Substitutions in a nanobody designed against ClpS

The starting design is a 113-residue nanobody (VHH) modelled against the ATP-dependent Clp protease adapter protein ClpS from Rhodoplanes. It sits on a largely helical patch, using all three CDR loops and part of its framework. All structures and binding effects described here come from computational prediction, not from experiment.

Target sequence: MSQPLLRPRVATRPKTQRPPLHKVILLNDDYTPREFVVEVLKAVFRMNESQALAVMMTAHRKNACVVAVFARDVAETKATEATELGKANGFPLFFTTEPET

Starting design: DVQLQASGGGSVQAGGSLRLSCVASQNISSFIYMGWYRQVPGSQRERVALIMGGSTFYAGSVEGRFTISRDNAKNSIYLQMNNLKPEDSAVYYCRAYRGQSYWGQGTQVTVSS

This is the structural model for those sequences.
């Protein structure tokens, strides 16, 4: 009766970790006007002209471009808002999200 | 509250011109975009012209004939419609967008041969 057992069932708080961030990704299409893509990037993602042009050109050349990184809820909201701006005006503009690993 | 009042419609012969106006109850610089849309009975509204930031965008069917413009001092956008065709006949609506869409009442445009 000399040794009390350890009580390993105590849940310890995990080491500090931040919630996973999510990328917002612009996908290329051949129909949305380039100037419209630039205006969406400026309005939704607060880019300046130079940043928006670079993202648009990268998506054109590489079929996709990471636009920004946010917490999941923000990334999803902004991707949805940007996609809906295109859809509401008859353009196939598409932004998606994925976890940043 | 956002209110939009569209006006300037009417009847005109093919080849004629009309200018539509849309006056907003709020400062129009607060909207992400504004535009003109049209609808014939039995169809969905289609985008005619859009002004967003410093850029304008047009449906292919009106390119070169219609011009959208903005006057911030008058809280207004306009649509200058030149060389009108019978297929341009529709009810025209103005729209402003800021998190949601705000629509004006329609103004009828009728183009006869």

Numbering is sequential along each chain and follows no antibody scheme. The binder's CDR2 covers target Phe36 and its neighbours with Leu50, Met52 and Phe57, while Ser55 hydrogen-bonds to target Glu39. Binder Tyr33 (CDR1) and Tyr97 (CDR3) rest on target Leu85. Framework Tyr37 hydrogen-bonds to target Asn89, and binder Arg47 and Arg95 to the backbone of Asn89 and Ala88, respectively.

Each variant is compared with the baseline, the best design up to that point. Substituted residues always belong to the binder, and their contact partners to ClpS.

The first variant, p.Gly54His + p.Tyr97Ala, changes a CDR2 glycine that grazes Glu39 and the tyrosine lying on Leu85. The predicted effect is strongly negative, and no reliable binding arrangement emerges. Alanine may leave Leu85 poorly covered, although the histidine could also contribute.

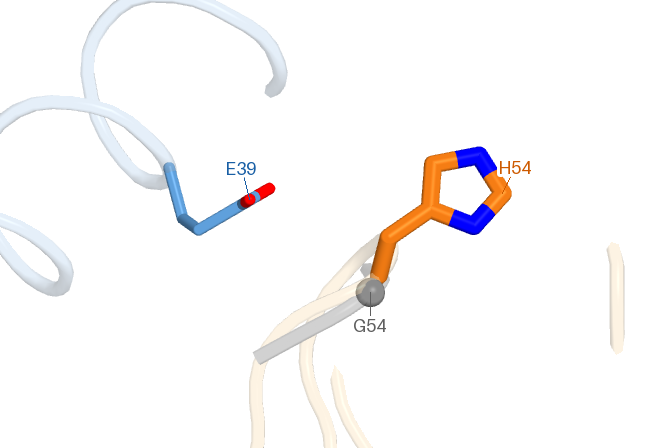
Position 54 in p.Gly54His beside target Glu39, with the old side chain gray, the new one orange and target residues blue in this and other close-ups. Each close-up shows one of several predicted models, with close polar atoms joined by dashes; only those that persist from model to model count as bonds in the text.

In p.Leu50Tyr + p.Gly53Lys + p.Phe57Trp, the original leucine contacts Phe36 and Asn89, the glycine brushes Glu39, and the phenylalanine covers Pro33, Glu35 and Phe36. This variant comes out far behind in the prediction, with its position uncertain. Larger side chains may crowd the space around Phe36.

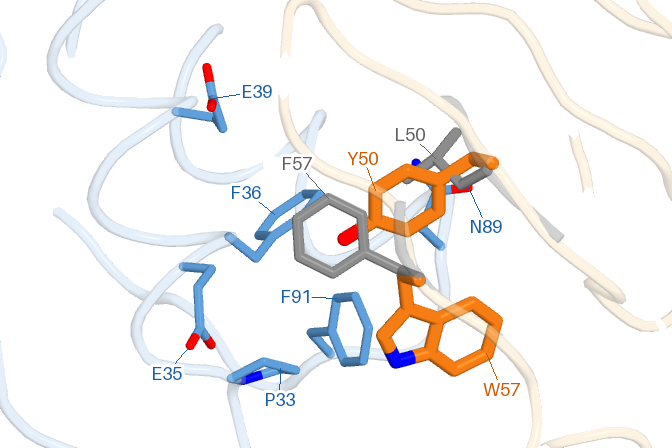
Substitutions p.Phe57Trp and p.Leu50Tyr, overlaid on the baseline pose near target Pro33, Glu35, Phe36 and Asn89.

The pair p.Ile32Ala + p.Gly53Lys alters two marginal contacts: the CDR1 isoleucine's with Ala43 and Glu81, and the glycine's with Glu39. The predicted effect is sharply negative, and the docking is unresolved. Such light contacts do not explain the loss; altered loop shape is one possibility.

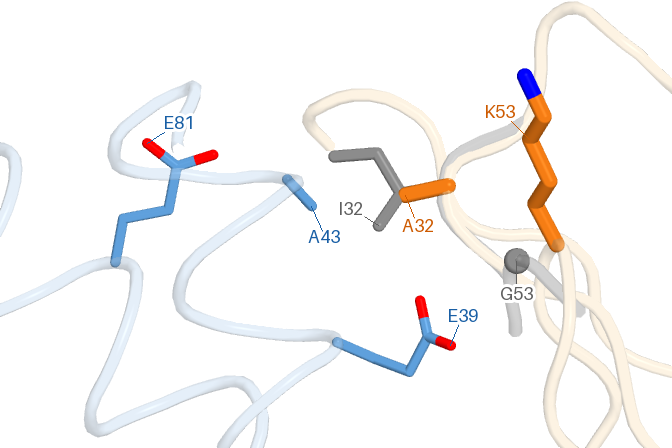
Substitutions p.Ile32Ala and p.Gly53Lys, overlaid on the baseline pose near target Glu39, Ala43 and Glu81.

Variant p.Leu50Ser + p.Phe57Asn + p.Tyr97Lys replaces two residues that contact Phe36 and one that contacts Leu85. It falls far behind in the prediction and has no dependable placement. Polar and charged side chains are probably poor partners for these nonpolar surfaces.

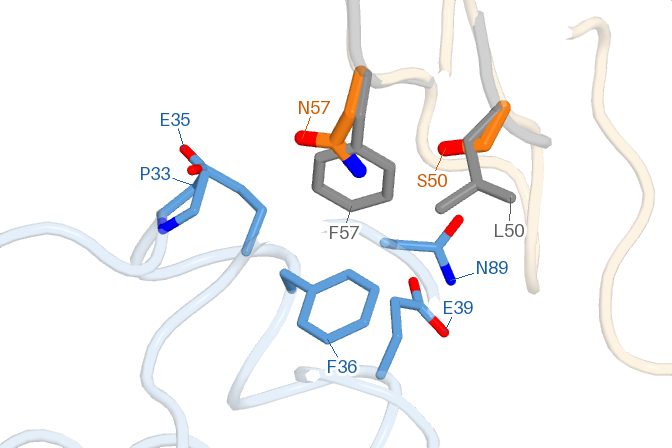
Substitutions p.Phe57Asn and p.Leu50Ser, overlaid on the baseline pose near target Pro33, Phe36 and Asn89.

With p.Gly54Asp + p.Phe57Ile, the changes affect the glycine beside Glu39 and the ring over Pro33, Glu35 and Phe36. The predicted effect is heavily negative, leaving the interface undefined. Branched isoleucine may not reproduce the flat ring's packing, and aspartate adds negative charge near a glutamate.

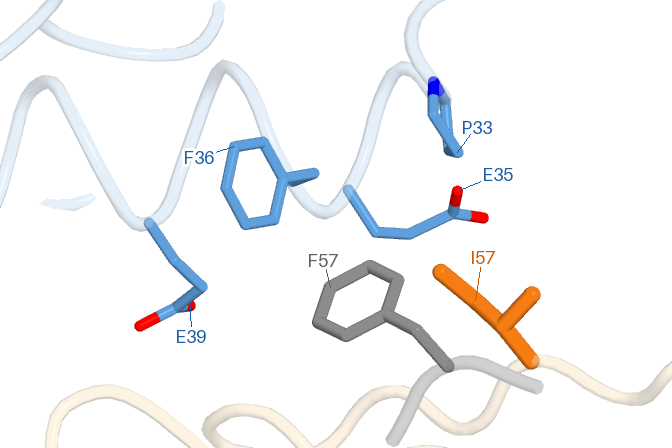
Substitution p.Phe57Ile with target Pro33, Glu35, Phe36 and Glu39.

Variant p.Tyr33Ile + p.Leu50Asn + p.Gly54Lys changes residues facing Leu85, Phe36 and Asn89, and Glu39, respectively. It comes out far behind in the prediction, without a settled orientation. Losing an aromatic ring and a nonpolar leucine together plausibly weakens both sides of the interface.

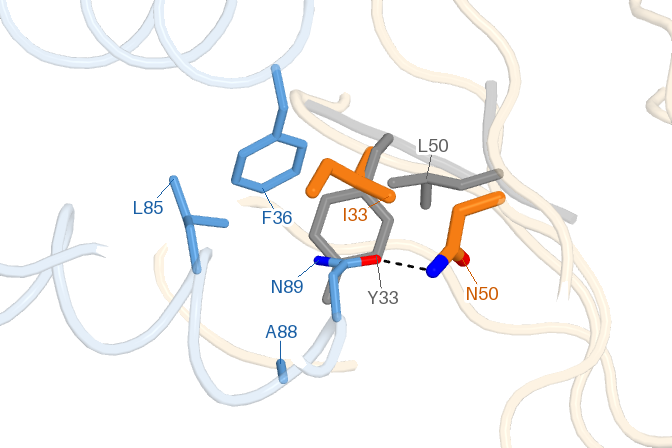
Substitutions p.Tyr33Ile and p.Leu50Asn with target Phe36, Leu85, Ala88 and Asn89.

In p.Tyr33Glu + p.Leu50Trp, the outgoing tyrosine lies against Leu85 and the leucine against Phe36 and Asn89. The predicted effect is large and negative, and the modelled complex is unreliable. Burying a carboxylate against leucine would be costly, and tryptophan may be too bulky for position 50.

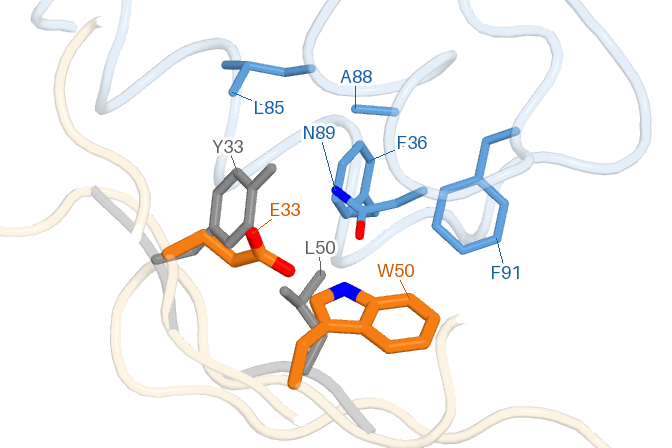
Substitutions p.Leu50Trp and p.Tyr33Glu, overlaid on the baseline pose near target Phe36, Leu85 and Asn89.

Variant p.Gly53Ala + p.Gly54Lys + p.Ser55Arg rewrites the CDR2 stretch where two glycines skim Glu39 and the serine hydrogen-bonds to it. It comes out behind in the prediction, though still with a defined interface. Ala53 stays in light contact with Glu39, and Lys54 finds no consistent partner. Arg55 lies against Glu35 and Glu39 and forms salt bridges with Glu39 and Glu49, but also approaches the target's positively charged Lys42. That repulsion or the lost glycine flexibility may outweigh the new ion pairs.

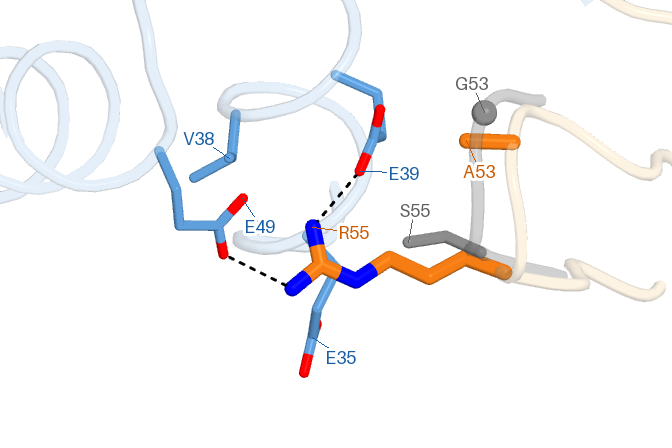
Substitutions p.Ser55Arg and p.Gly53Ala with target Glu35, Val38, Glu39 and Glu49.

The pair p.Ile32Asn + p.Tyr97Trp exchanges the isoleucine bordering Ala43 and Glu81 and the tyrosine on Leu85. The predicted effect is strongly negative, with no trustworthy docking. The larger ring may fit badly, or CDR1 may need a nonpolar residue at position 32.

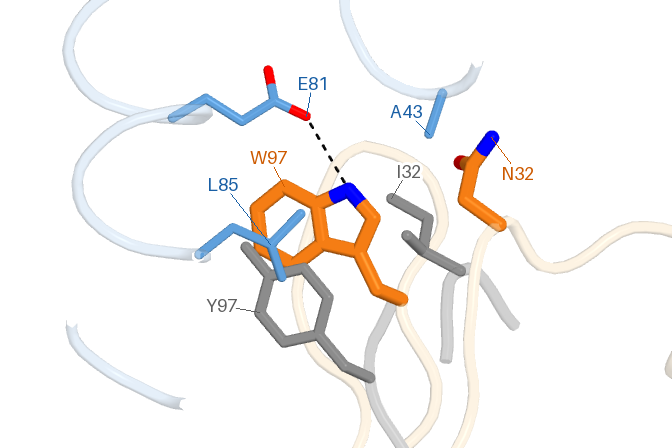
Substitutions p.Tyr97Trp and p.Ile32Asn with target Ala43, Glu81 and Leu85.

Variant p.Tyr33Trp + p.Leu50Met + p.Met52Gln changes the tyrosine on Leu85, the leucine on Phe36 and Asn89, and the methionine spanning Phe36, Glu39 and Val40. It finishes far behind in the prediction, and its contacts cannot be assigned. Glutamine brings a polar amide to a mostly hydrophobic site, though the other two substitutions may also disturb the fit.

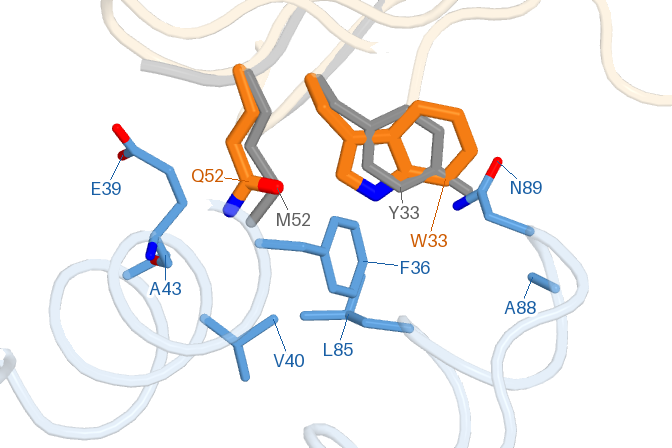
Substitutions p.Met52Gln and p.Tyr33Trp, overlaid on the baseline pose near target Phe36, Val40 and Leu85.

Variant p.Tyr33Phe + p.Met52Phe + p.Gly54Glu again changes the tyrosine on Leu85 and the methionine over Phe36, Glu39 and Val40, along with a glycine near Glu39. The predicted effect is positive, and all three substitutions enter the new baseline. Phe33 contacts Ala88 and Asn89 as well as Leu85, while Phe52 keeps the methionine's partners and adds Ala43. The backbone of Glu54 hydrogen-bonds to Glu39, but its charge sits near the target's Glu49.

Elsewhere, binder Tyr97 gains contact with Ala88, while target Asn89 loses its hydrogen bond with Tyr37 and its packing with Arg47 and Leu50. Broader nonpolar coverage by the two rings probably compensates, although no single substitution can be credited.

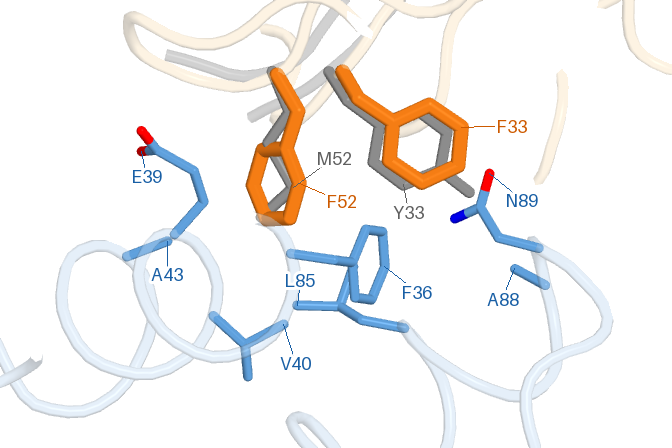
Substitutions p.Met52Phe and p.Tyr33Phe with target Phe36, Val40, Ala43, Leu85, Ala88 and Asn89.

On this baseline, p.Leu50Ile + p.Phe57Arg + p.Tyr97Phe replaces the leucine on Phe36, the ring on Glu35 and Phe36, and the tyrosine on Leu85 and Ala88. The variant comes out far behind in the prediction and lacks a clear binding mode. Arginine is the most drastic change and may cover Phe36 poorly, but the two conservative substitutions cannot be cleared.

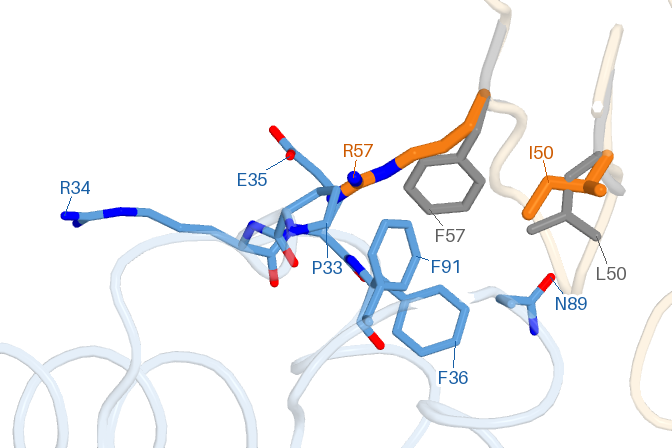
Substitutions p.Phe57Arg and p.Leu50Ile, overlaid on the baseline pose near target Glu35, Phe36 and Asn89.

In p.Ile32Phe + p.Phe52Arg + p.Ser55Asn, the outgoing isoleucine now contacts Leu85, the phenylalanine spans Phe36, Glu39, Val40 and Ala43, and the serine hydrogen-bonds to Glu39. The predicted effect is steeply negative, and the placement becomes uncertain. One likely cost is a charge at position 52, facing mainly nonpolar residues.

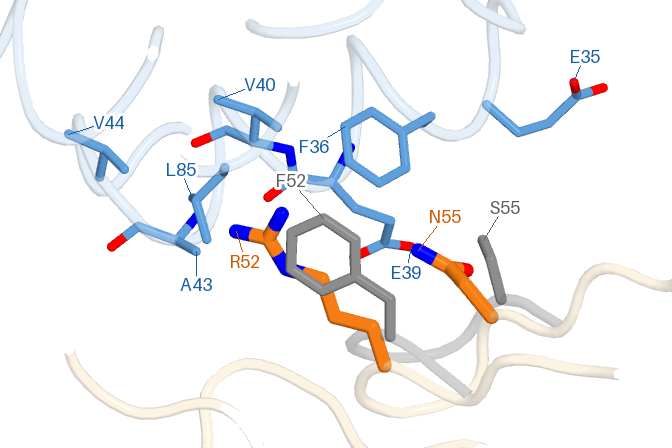
Substitutions p.Phe52Arg and p.Ser55Asn, overlaid on the baseline pose near target Phe36, Glu39, Val40 and Ala43.

Variant p.Ser29Asp + p.Glu54Gly changes a CDR1 serine with no persistent partner and the glutamate near Glu49, whose backbone bonds to Glu39. It comes out ahead in the prediction and becomes the baseline. Asp29 also stays clear of the target, and the restored Gly54 only grazes Glu39. Relief of repulsion from Glu49 may be worth more than the lost hydrogen bond, although an indirect contribution from Asp29 is possible.

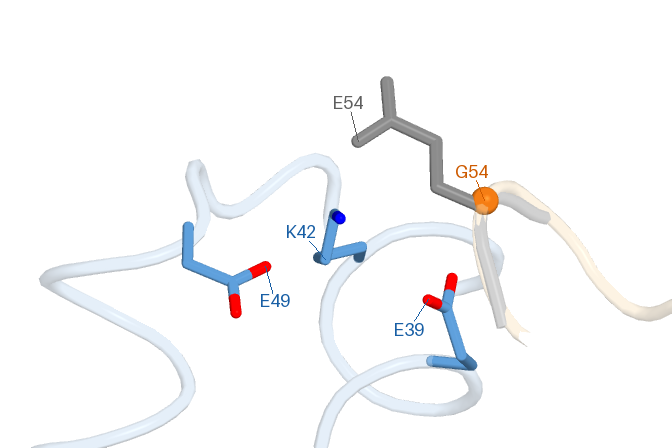
Substitution p.Glu54Gly with target Glu39, Lys42 and Glu49.

Variant p.Phe33Trp + p.Gly53Arg + p.Phe57Ile alters the ring on Leu85, Ala88 and Asn89, a glycine skimming Glu39, and the ring on Glu35 and Phe36. The predicted effect is strongly negative, with no well-defined complex. Added bulk at positions 33 and 53 or the missing ring at 57 could each spoil the fit.

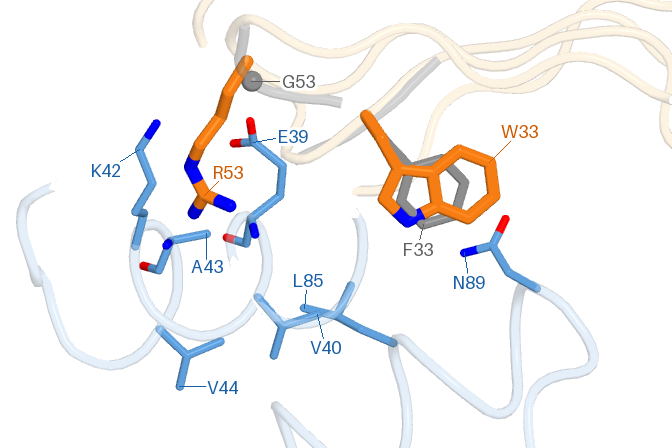
Substitutions p.Phe33Trp and p.Gly53Arg, overlaid on the baseline pose near target Glu39, Leu85 and Asn89.

The pair p.Phe52Asn + p.Gly54Asn replaces the ring covering Phe36, Glu39, Val40 and Ala43 and the glycine beside Glu39. It lands far behind in the prediction, with its docking in doubt. A short amide at position 52 probably leaves that patch uncovered, consistent with the other variants carrying polar residues there.

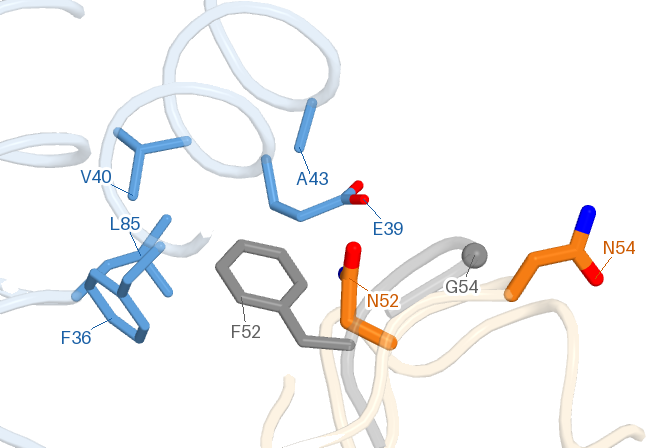
Substitutions p.Phe52Asn and p.Gly54Asn, overlaid on the baseline pose near target Phe36, Glu39, Val40 and Ala43.

The best design overall is p.Ser29Asp + p.Tyr33Phe + p.Met52Phe relative to the start. It comes out far ahead of the starting design in the prediction, with a confidently modelled interface.

Final design: DVQLQASGGGSVQAGGSLRLSCVASQNIDSFIFMGWYRQVPGSQRERVALIFGGSTFYAGSVEGRFTISRDNAKNSIYLQMNNLKPEDSAVYYCRAYRGQSYWGQGTQVTVSS

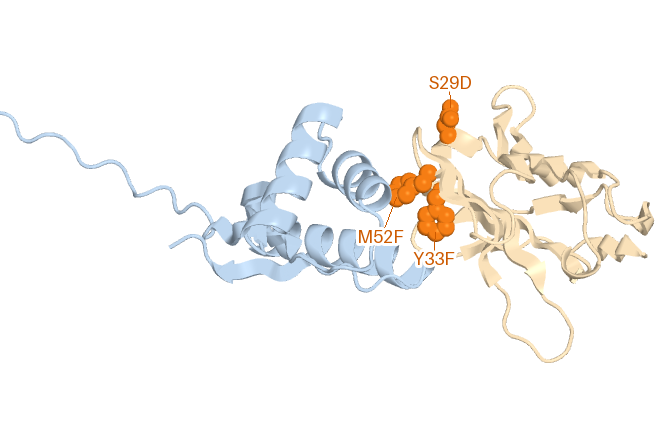
The whole final complex, with the target pale blue, the binder pale orange and side chains that differ from the start as orange spheres.

The predictions favor a binder that covers two largely nonpolar areas of ClpS. Around target Phe36, Val40 and Ala43, they favor phenylalanine at binder position 52, flanked by Leu50 and Phe57. Around target Leu85 and Ala88, they favor phenylalanine at 33, supported by Ile32 and Tyr97. The retained hydrogen bonds run from binder Ser55 to target Glu39, and from binder Arg47 and Arg95 to the target backbone at Asn89 and Ala88. Glycine remains the preferred residue at binder positions 53 and 54.

The predictions disfavor polar or charged replacements at the binder's packing positions, tryptophan at 33, 50, 57 or 97, and added positive charge at 53 to 55 despite the nearby target glutamates. Negative charge at 54, close to target Glu49, also appears best avoided. Because every variant combines substitutions, these preferences for individual positions remain inferences.